# A nanobody against ThiS

The target is thiamine biosynthesis protein ThiS from Desulfosarcina.

Target sequence: MIEIILNDLPQQVPANTSLEALIRDLGEADPDLIVELNGRFVYARDYATTFVTAGDRLEFINPNFGG

Starting nanobody, numbered sequentially along its chain: QVQLVESGGGLVQAGGSLRLSCAVSGRTSSTLLVGWFRQAPGKEREFVAGIRWSSGSTYVADSAKGRFTISRDNAKNSVYLQMDSLKPEDTALYYCAALDGSGGTITFSEEYMDYWGQGTQVTVSS

Folding the sequences together gives this model.
Amino acid sequence: MIEIILNDLPQQVPANTSLEALIRDLGEADPDLIVELNGRFVYARDYATTFVTAGDRLEFINPNFGG
Amino acid sequence: QVQLVESGGGLVQAGGSLRLSCAVSGRTSSTLLVGWFRQAPGKEREFVAGIRWSSGSTYVADSAKGRFTISRDNAKNSVYLQMDSLKPEDTALYYCAALDGSGGTITFSEEYMDYWGQGTQVTVSS
Repeated sequence: MIEIILNDLPQQVPANTSLEALIRDLGEADPDLIVELNGRFVYARDYATTFVTAGDRLEFINPNFGG
Repeated sequence: QVQLVESGGGLVQAGGSLRLSCAVSGRTSSTLLVGWFRQAPGKEREFVAGIRWSSGSTYVADSAKGRFTISRDNAKNSVYLQMDSLKPEDTALYYCAALDGSGGTITFSEEYMDYWGQGTQVTVSS
């Protein structure tokens, strides 16, 4: 397990977890989800090939919710 | 400048094993990522497995989990892909690719890879 900061809160996730696996495991189903990793936008087509490491800052943004 | 040379491809029967090598040379930094990609005929090139050089941490695509292992040999400046339990659908041209200077972000998206080898063919017969 490693620790990341997800939406400003500590979160424990398995080591070497892809963004795709993380989104699935956390139950994020919003097709309009915006993902930022360490301040950089991540395209949905890149989720399966982008991985989190300890100390990463990850933001999940639902634009409909923030509206 | 990073240079990558693949070797180890060939013809193998289904269920067999093969080890690919990628010799890495040139100037690299502590953020070097090295990945293996493959492209089957008529398909898009896809990520198979990758490694962060500095830590040795490995990252494996779902299609390869449990069958393929990526490793490194610092003394030989090489990255290896050990492929076990090979299937005909593993037939592809296999590429070594590298991204240096990612700022610590772990990504193996094809469009970000700065350096590519020439590829080595793997053919798995039934």

Every structure and binding outcome here is computed, and none has been measured.

## CDR3 and CDR2 around target F51

Round 1. Binder I106 pairs its backbone with that of target F51 and rests against target F51 and T53, while binder T107 hydrogen-bonds to target T50. Does I106→L + T107→I make a better binder, a worse one or an equivalent one?

Prediction: A far worse binder than the starting design, which remains the reference for comparison. The variant cannot be placed reliably on the target. Losing the threonine hydroxyl and reshaping position 106 could both contribute.

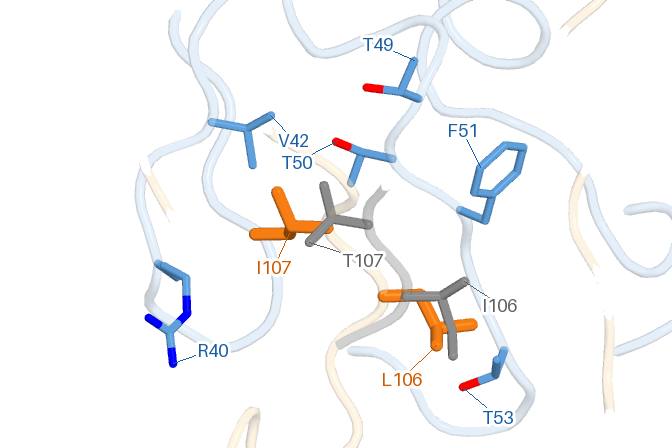
I106→L + T107→I near target T49, T50, F51 and T53, with old side chains in gray, new ones in orange and target residues in blue. Dashes in these pictures mark polar contacts in a single prediction; some don't hold up in repeat predictions, and the text doesn't count them.

Round 2. Binder I106 lies against target F51 and T53, and binder S109 hydrogen-bonds to target D46 and T49. Is I106→W + S109→N neutral as far as binding goes?

Prediction: No, it is highly detrimental. No dependable binding arrangement emerges. Both new side chains are larger and may crowd the interface, but their effects cannot be separated.

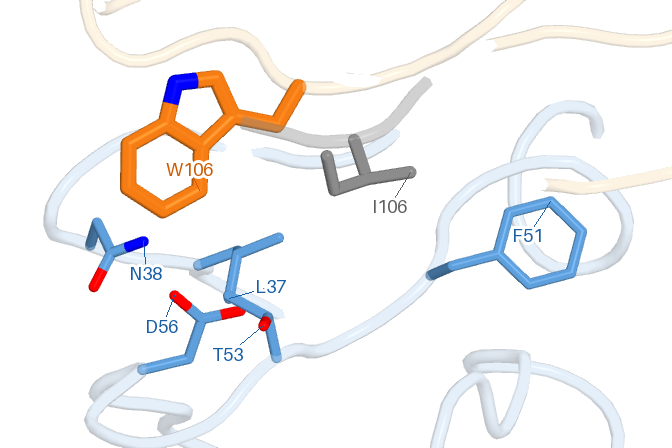
I106→W with target L37, N38, F51, T53 and D56.

Round 3. Is binding tighter or looser after I106→L alone, at the binder position that meets target F51 and T53?

Prediction: Looser, and the position of the nanobody is uncertain. Leucine matches isoleucine in size and is similarly hydrophobic, so shape probably matters. Isoleucine branches next to the backbone and favors an extended conformation, which may support the pairing with target F51. The larger drop in round 1 suggests that T107→I adds a cost there.

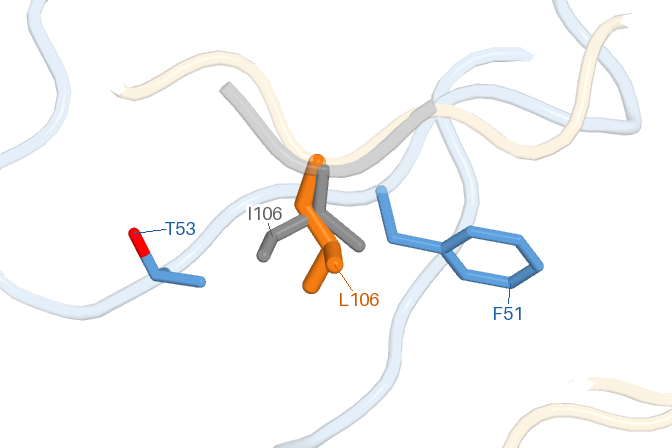
I106→L beside target F51 and T53.

Round 4. Binder S57 grazes target N16, and the backbone of binder T58 hydrogen-bonds to it. Binder Y59 leans on target N16 and F51, and binder T107 bonds to target T50. How does S57→T + T58→R + Y59→R + T107→H compare: better, worse or equivalent?

Prediction: Far worse. The modelled complex is too uncertain to show new contacts. Adjacent arginines may suit this uncharged patch poorly, and histidine may not reproduce the threonine's bond, but no single substitution can be blamed.

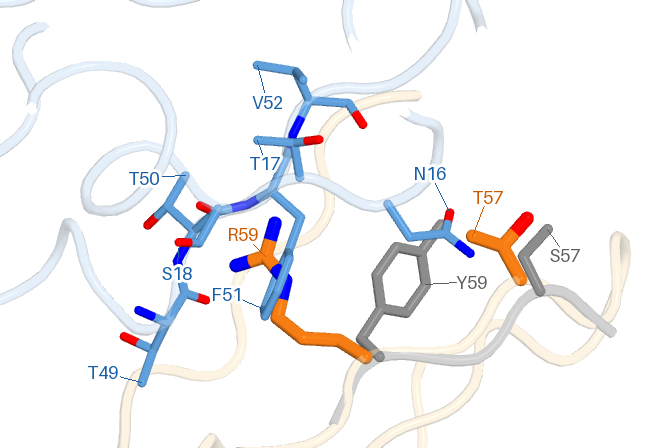
Y59→R + S57→T, overlaid on the reference's pose, near target N16, T17, S18 and F51.

Round 5. Binder T58 reaches target N16 through its backbone, and binder I106 sits on target F51 and T53. Is T58→L + I106→W a neutral change?

Prediction: No, it is very harmful, and the variant has no well-defined placement. Tryptophan at 106 is shared with round 2, making its bulk a plausible cause, although both rounds include another substitution.

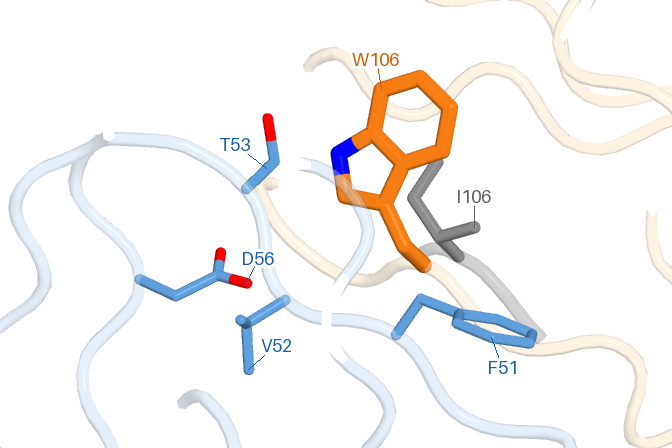
I106→W among target F51, V52, T53 and D56.

## CDR3 near target L37, N38 and R40

Round 6. Binder S102 has no consistent contact with the target. Tighter or looser binding after S102→D?

Prediction: Neither, really. The aspartate also finds no lasting partner, so its charge probably faces solvent. The starting design stays the reference.

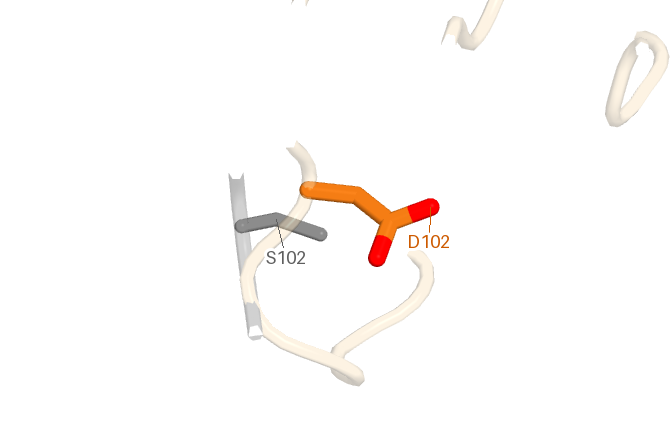
S102→D, with no target residue close enough to be drawn.

Round 7. Binder T105 only brushes target L37 and N38. Does T105→I give a better, worse or equivalent binder?

Prediction: A better binder, which becomes the reference. Binder I105 settles against target L37 and R40, and the backbone of neighboring binder G104 gains a hydrogen bond to target N38. Isoleucine keeps threonine's branching while replacing the hydroxyl with hydrocarbon. That likely suits the surface formed by the target's leucine and the nonpolar stem of its arginine.

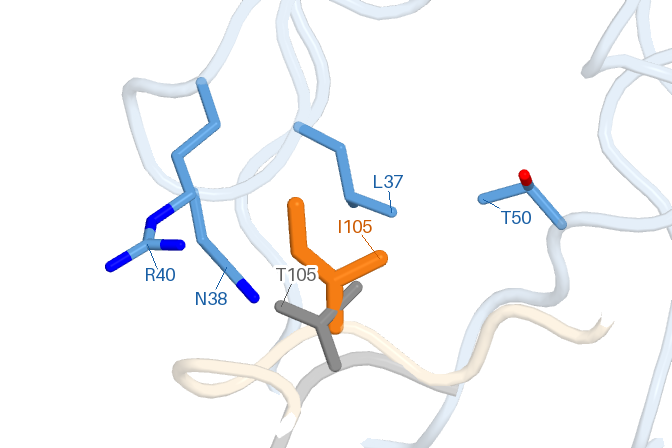
T105→I with target L37, N38, R40 and T50.

Round 8. Binder G104 and I106 make backbone hydrogen bonds to target N38 and F51, respectively. Binder T107 bonds to target T50, and binder S109 to target D46 and T49. Is G104→Y + I106→L + T107→S + S109→N neutral for binding?

Prediction: No, it is strongly detrimental. There is no trustworthy complex to inspect. I106→L is already unfavorable alone, and replacing flexible glycine with tyrosine may further disturb the loop, though the share of each substitution is unknown.

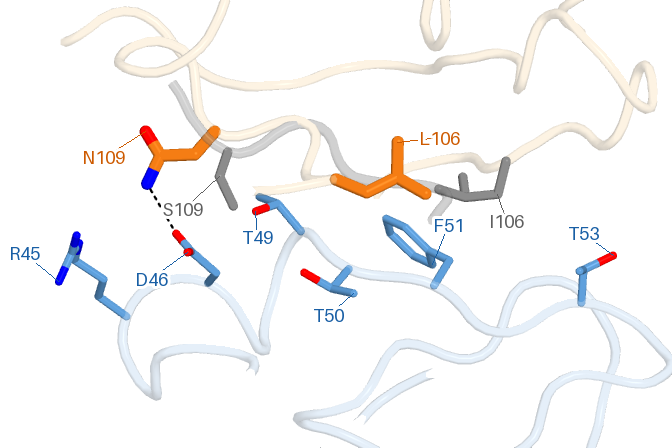
S109→N + I106→L near target D46, T49, F51 and T53.

Round 9. The backbone of binder G103 hydrogen-bonds to target R40. Binder F108 pairs backbones with target T49 and lays its ring against target F51. Tighter or looser after G103→V + F108→L?

Prediction: Much looser, with no reliable placement. Leucine may be a poor replacement in the aromatic contact, or valine may restrict the loop. This round cannot tell these explanations apart.

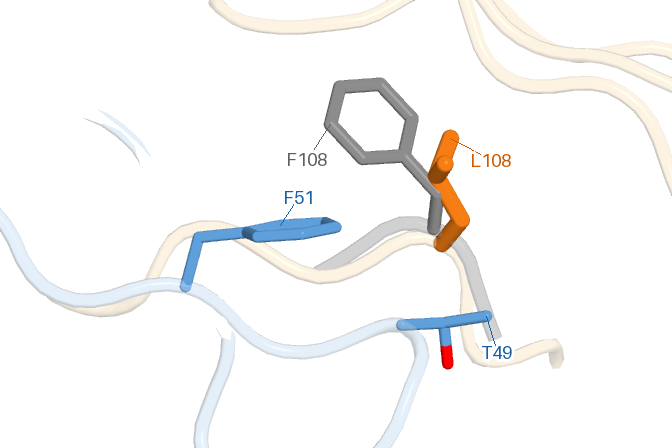
F108→L beside target T49 and F51.

Round 10. Binder I105 rests on target L37 and R40. Is the binder better, worse or equivalent with I105→L?

Prediction: Worse. Leucine touches the same target residues, but the backbone bond from binder G104 to target N38 disappears. Hydrophobicity alone seems insufficient. Threonine offers branching near the backbone and leucine offers a nonpolar surface, but isoleucine may fit best because it has both.

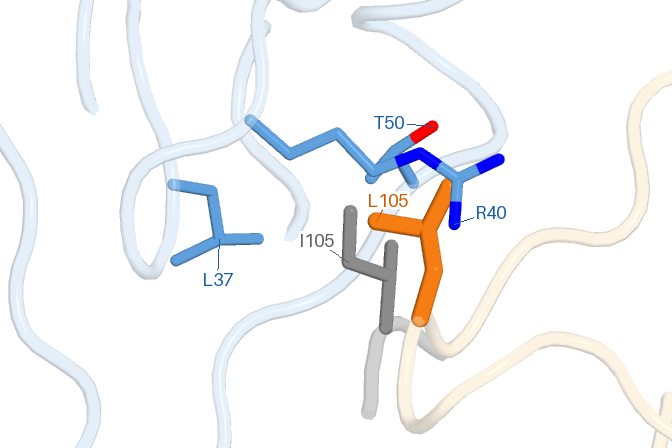
I105→L with target L37, R40 and T50.

Round 11. Binder T58 and G103 hydrogen-bond through their backbones to target N16 and R40, respectively. Is T58→Y + G103→D neutral?

Prediction: Yes, about neutral, and the reference is unchanged. Binder D103 lies against target R40 and forms a salt bridge with it, while binder Y58 only skims target N16. Both earlier backbone bonds are gone, so gains and losses may cancel.

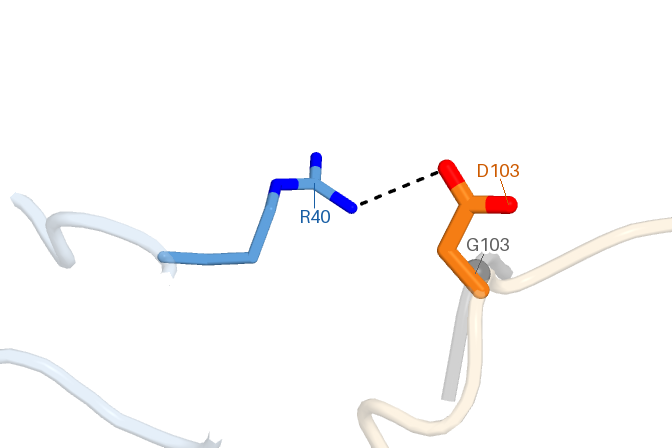
G103→D next to target R40.

## The charged patch at target R40 and D46

Round 12. Binder Y112 makes only glancing contact with target D46. Does Y112→E tighten or loosen binding?

Prediction: Neither, so the reference stands. Binder E112 forms a salt bridge with target R40 but also sits near the negative charge of target D46. Binder F108 gains a backbone hydrogen bond to target T49, while binder S109 loses its bond to that residue and its packing against target D46. These changes plausibly offset one another.

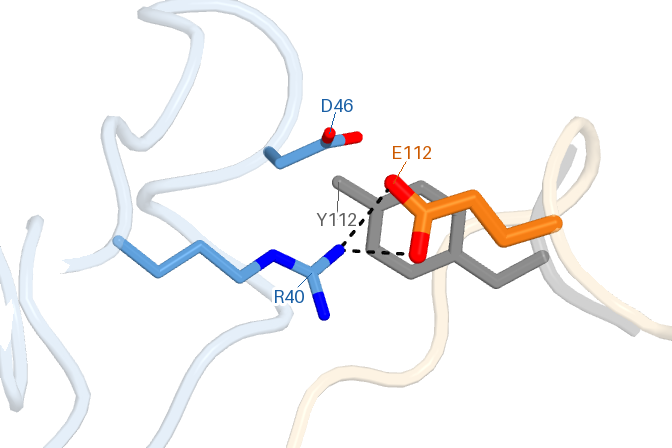
Y112→E with target R40 and D46.

Round 13. Binder R52 has no persistent target contact, and binder Y112 lightly touches target D46. Evaluate R52→D + Y112→E: better binder, worse binder or equivalent?

Prediction: Better, and both substitutions enter the reference. Binder E112 again bridges to target R40 while lying near target D46, and binder S109 loses its hydrogen bond to target T49.

Since Y112→E alone is neutral, R52→D appears to make the difference, at least in this pairing. Binder D52 makes no steady contact either, so direct contacts do not explain the gain. An effect on loop shape or overall charge is possible.

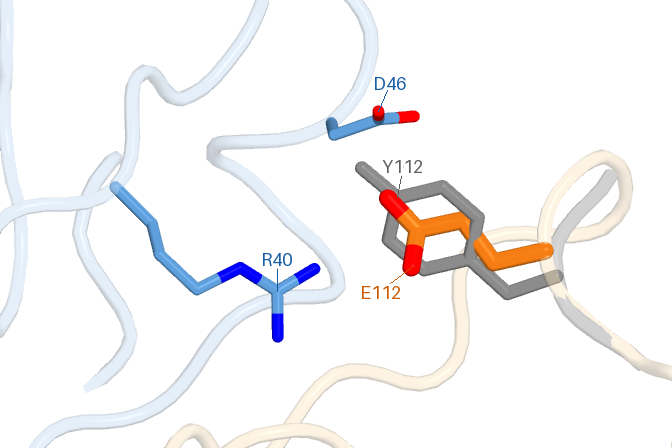
Y112→E shown beside target R40 and D46.

## The CDR loops across the site

Round 14. Binder Y59 lies against target N16 and F51. Is Y59→H a neutral change?

Prediction: No, it is detrimental. Histidine keeps both contacts and even adds a hydrogen bond to target N16, so the contacts alone do not account for the drop. Its smaller, more polar ring may cover target F51 less well, and a new hydrogen bond need not repay the cost of displacing water.

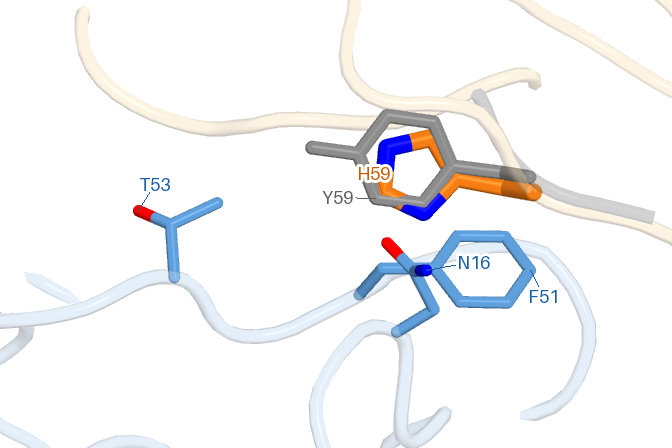
Y59→H near target N16, F51 and T53.

Round 15. Binder T31 and L32 in CDR1 make no regular contact with the target. Binder G103 now just grazes target R40, and binder S109 touches and hydrogen-bonds to target D46. Tighter or looser after T31→I + L32→Y + G103→T + S109→A?

Prediction: Tighter, and this variant becomes the reference. Binder I31 and Y32 still lack steady contacts, and binder T103 only brushes target R40. Binder A109 stays against target D46 without the hydrogen bond, and a backbone bond from binder S102 to target R40 is also lost.

The contacts offer no clear reason for the gain, and no substitution can be credited alone. The serine hydroxyl at 109 does appear dispensable in this setting.

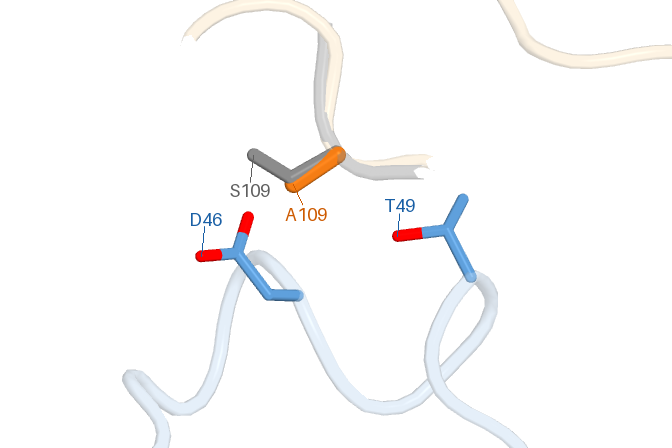
S109→A beside target D46 and T49.

Round 16. Binder I106 still pairs backbones with target F51 and nestles against target F51 and T53. Does I106→Y leave the binder better, worse or equivalent?

Prediction: Far worse. Tyrosine keeps the backbone pairing and the contact with target T53 but no longer packs against target F51. Binder E112 loses its salt bridge to target R40, although binder T103 gains a backbone bond to that residue. The larger ring probably fits poorly and shifts the loop, consistent with the preference for isoleucine's shape over leucine or tryptophan.

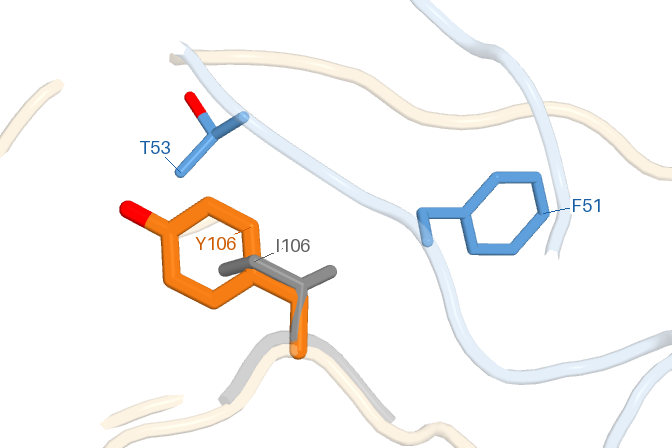
I106→Y with target F51 and T53.

Round 17. Binder Y59 contacts target N16 and F51, and the backbone of binder G104 bonds to target N38. Binder I105 covers target L37 and R40, and binder I106 covers target F51 and T53. Is Y59→R + G104→S + I105→R + I106→Y neutral?

Prediction: No, it is detrimental. Binder R59 retains the packing and adds a hydrogen bond to target N16, while binder S104 loses touch with target N38. Binder R105 keeps its packing and bonds to the backbone of target L37, R40 and F41, but brings a positive charge close to that of R40. Binder Y106 keeps the isoleucine's contacts this time.

Elsewhere, binder T107 gains a bond to the backbone of target T49, binder F47 leaves target F51, and binder D62 no longer sits near the like charge of target E20. The drop is smaller than with I106→Y alone, so the other substitutions together seem to compensate in part.

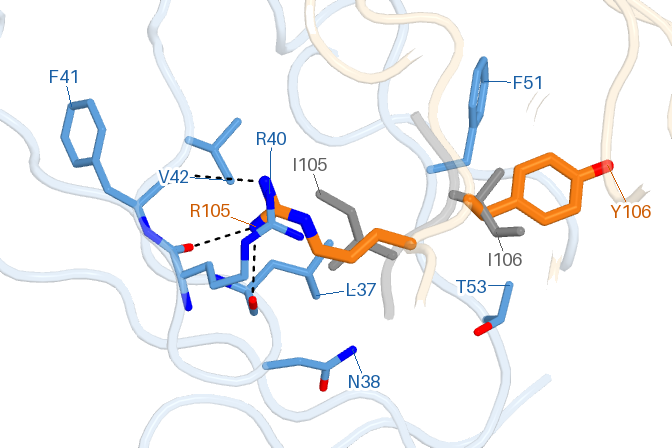
I105→R + I106→Y among target L37, R40, F41, F51 and T53.

Round 18. Binder Y59 meets target N16 and F51, and binder T103 skims target R40. Binder I105 lies on target L37 and R40, and binder T107 touches and bonds to target T50. Tighter or looser after Y59→Q + T103→D + I105→R + T107→S?

Prediction: Much looser, and the complex is too uncertain to assign contacts. Each substitution makes its position more polar, so lost hydrophobic packing is a reasonable but unconfirmed explanation.

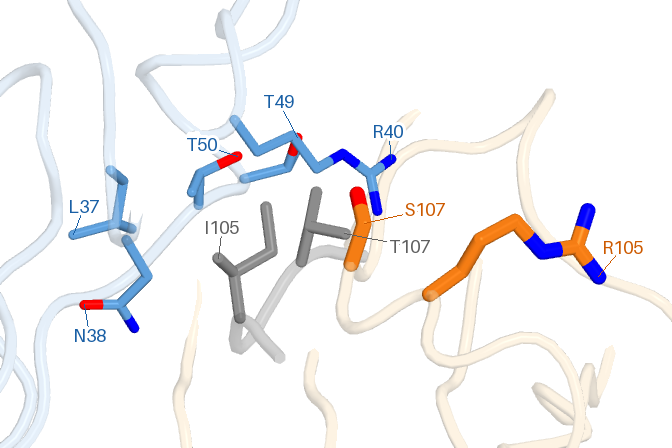
I105→R + T107→S, overlaid on the reference's pose, near target L37, N38, R40, T49 and T50.

## The whole interface

The best design overall is the reference from round 15, carrying T31→I + L32→Y + R52→D + G103→T + T105→I + S109→A + Y112→E. It is predicted to bind far better than the starting nanobody, and its interface is modelled with confidence.

Final sequence: QVQLVESGGGLVQAGGSLRLSCAVSGRTSSIYLVGWFRQAPGKEREFVAGIDWSSGSTYVADSAKGRFTISRDNAKNSVYLQMDSLKPEDTALYYCAALDGSTGIITFAEEEMDYWGQGTQVTVSS

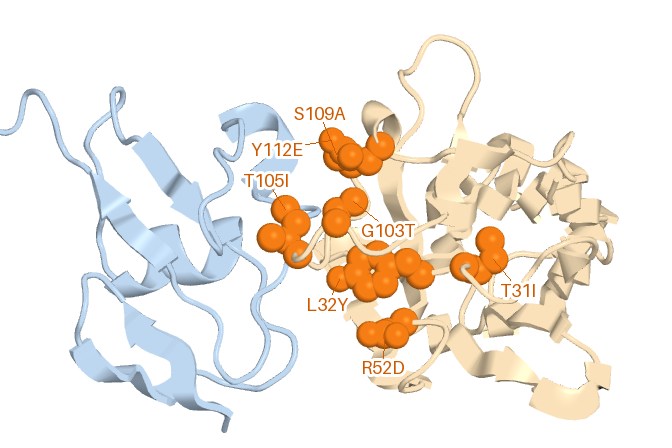
The final complex, with the target in pale blue, the binder in pale orange and the side chains that differ from the start as orange spheres.

What does this target want from a binder?

The predictions favor a CDR3 that pairs its backbone with target T49 and F51, using binder F108 and I106. Isoleucine at 106 is the clearest preference, since every variant that replaces it fares worse. Binder F47, Y59 and F108 add aromatic packing around target F51, and tyrosine is preferred to histidine at 59. Binder T107, which bonds to target T50, and F108 seem worth keeping, although they are replaced only in combinations.

Beside this core, the predictions favor isoleucine at binder 105 against target L37 and R40, with binder G104 bonding through its backbone to target N38. A small residue, alanine or serine, fits at binder 109 next to target D46. Binder E111 and E112 form salt bridges with target R45 and R40, respectively, but E112 comes with a predicted gain only alongside R52→D.

The predictions argue against leucine at binder 105 or 106, large rings at 106, and making several packing positions polar at once. An added hydrogen bond or salt bridge does not by itself ensure tighter predicted binding, so the shape of the hydrophobic contacts should be preserved first.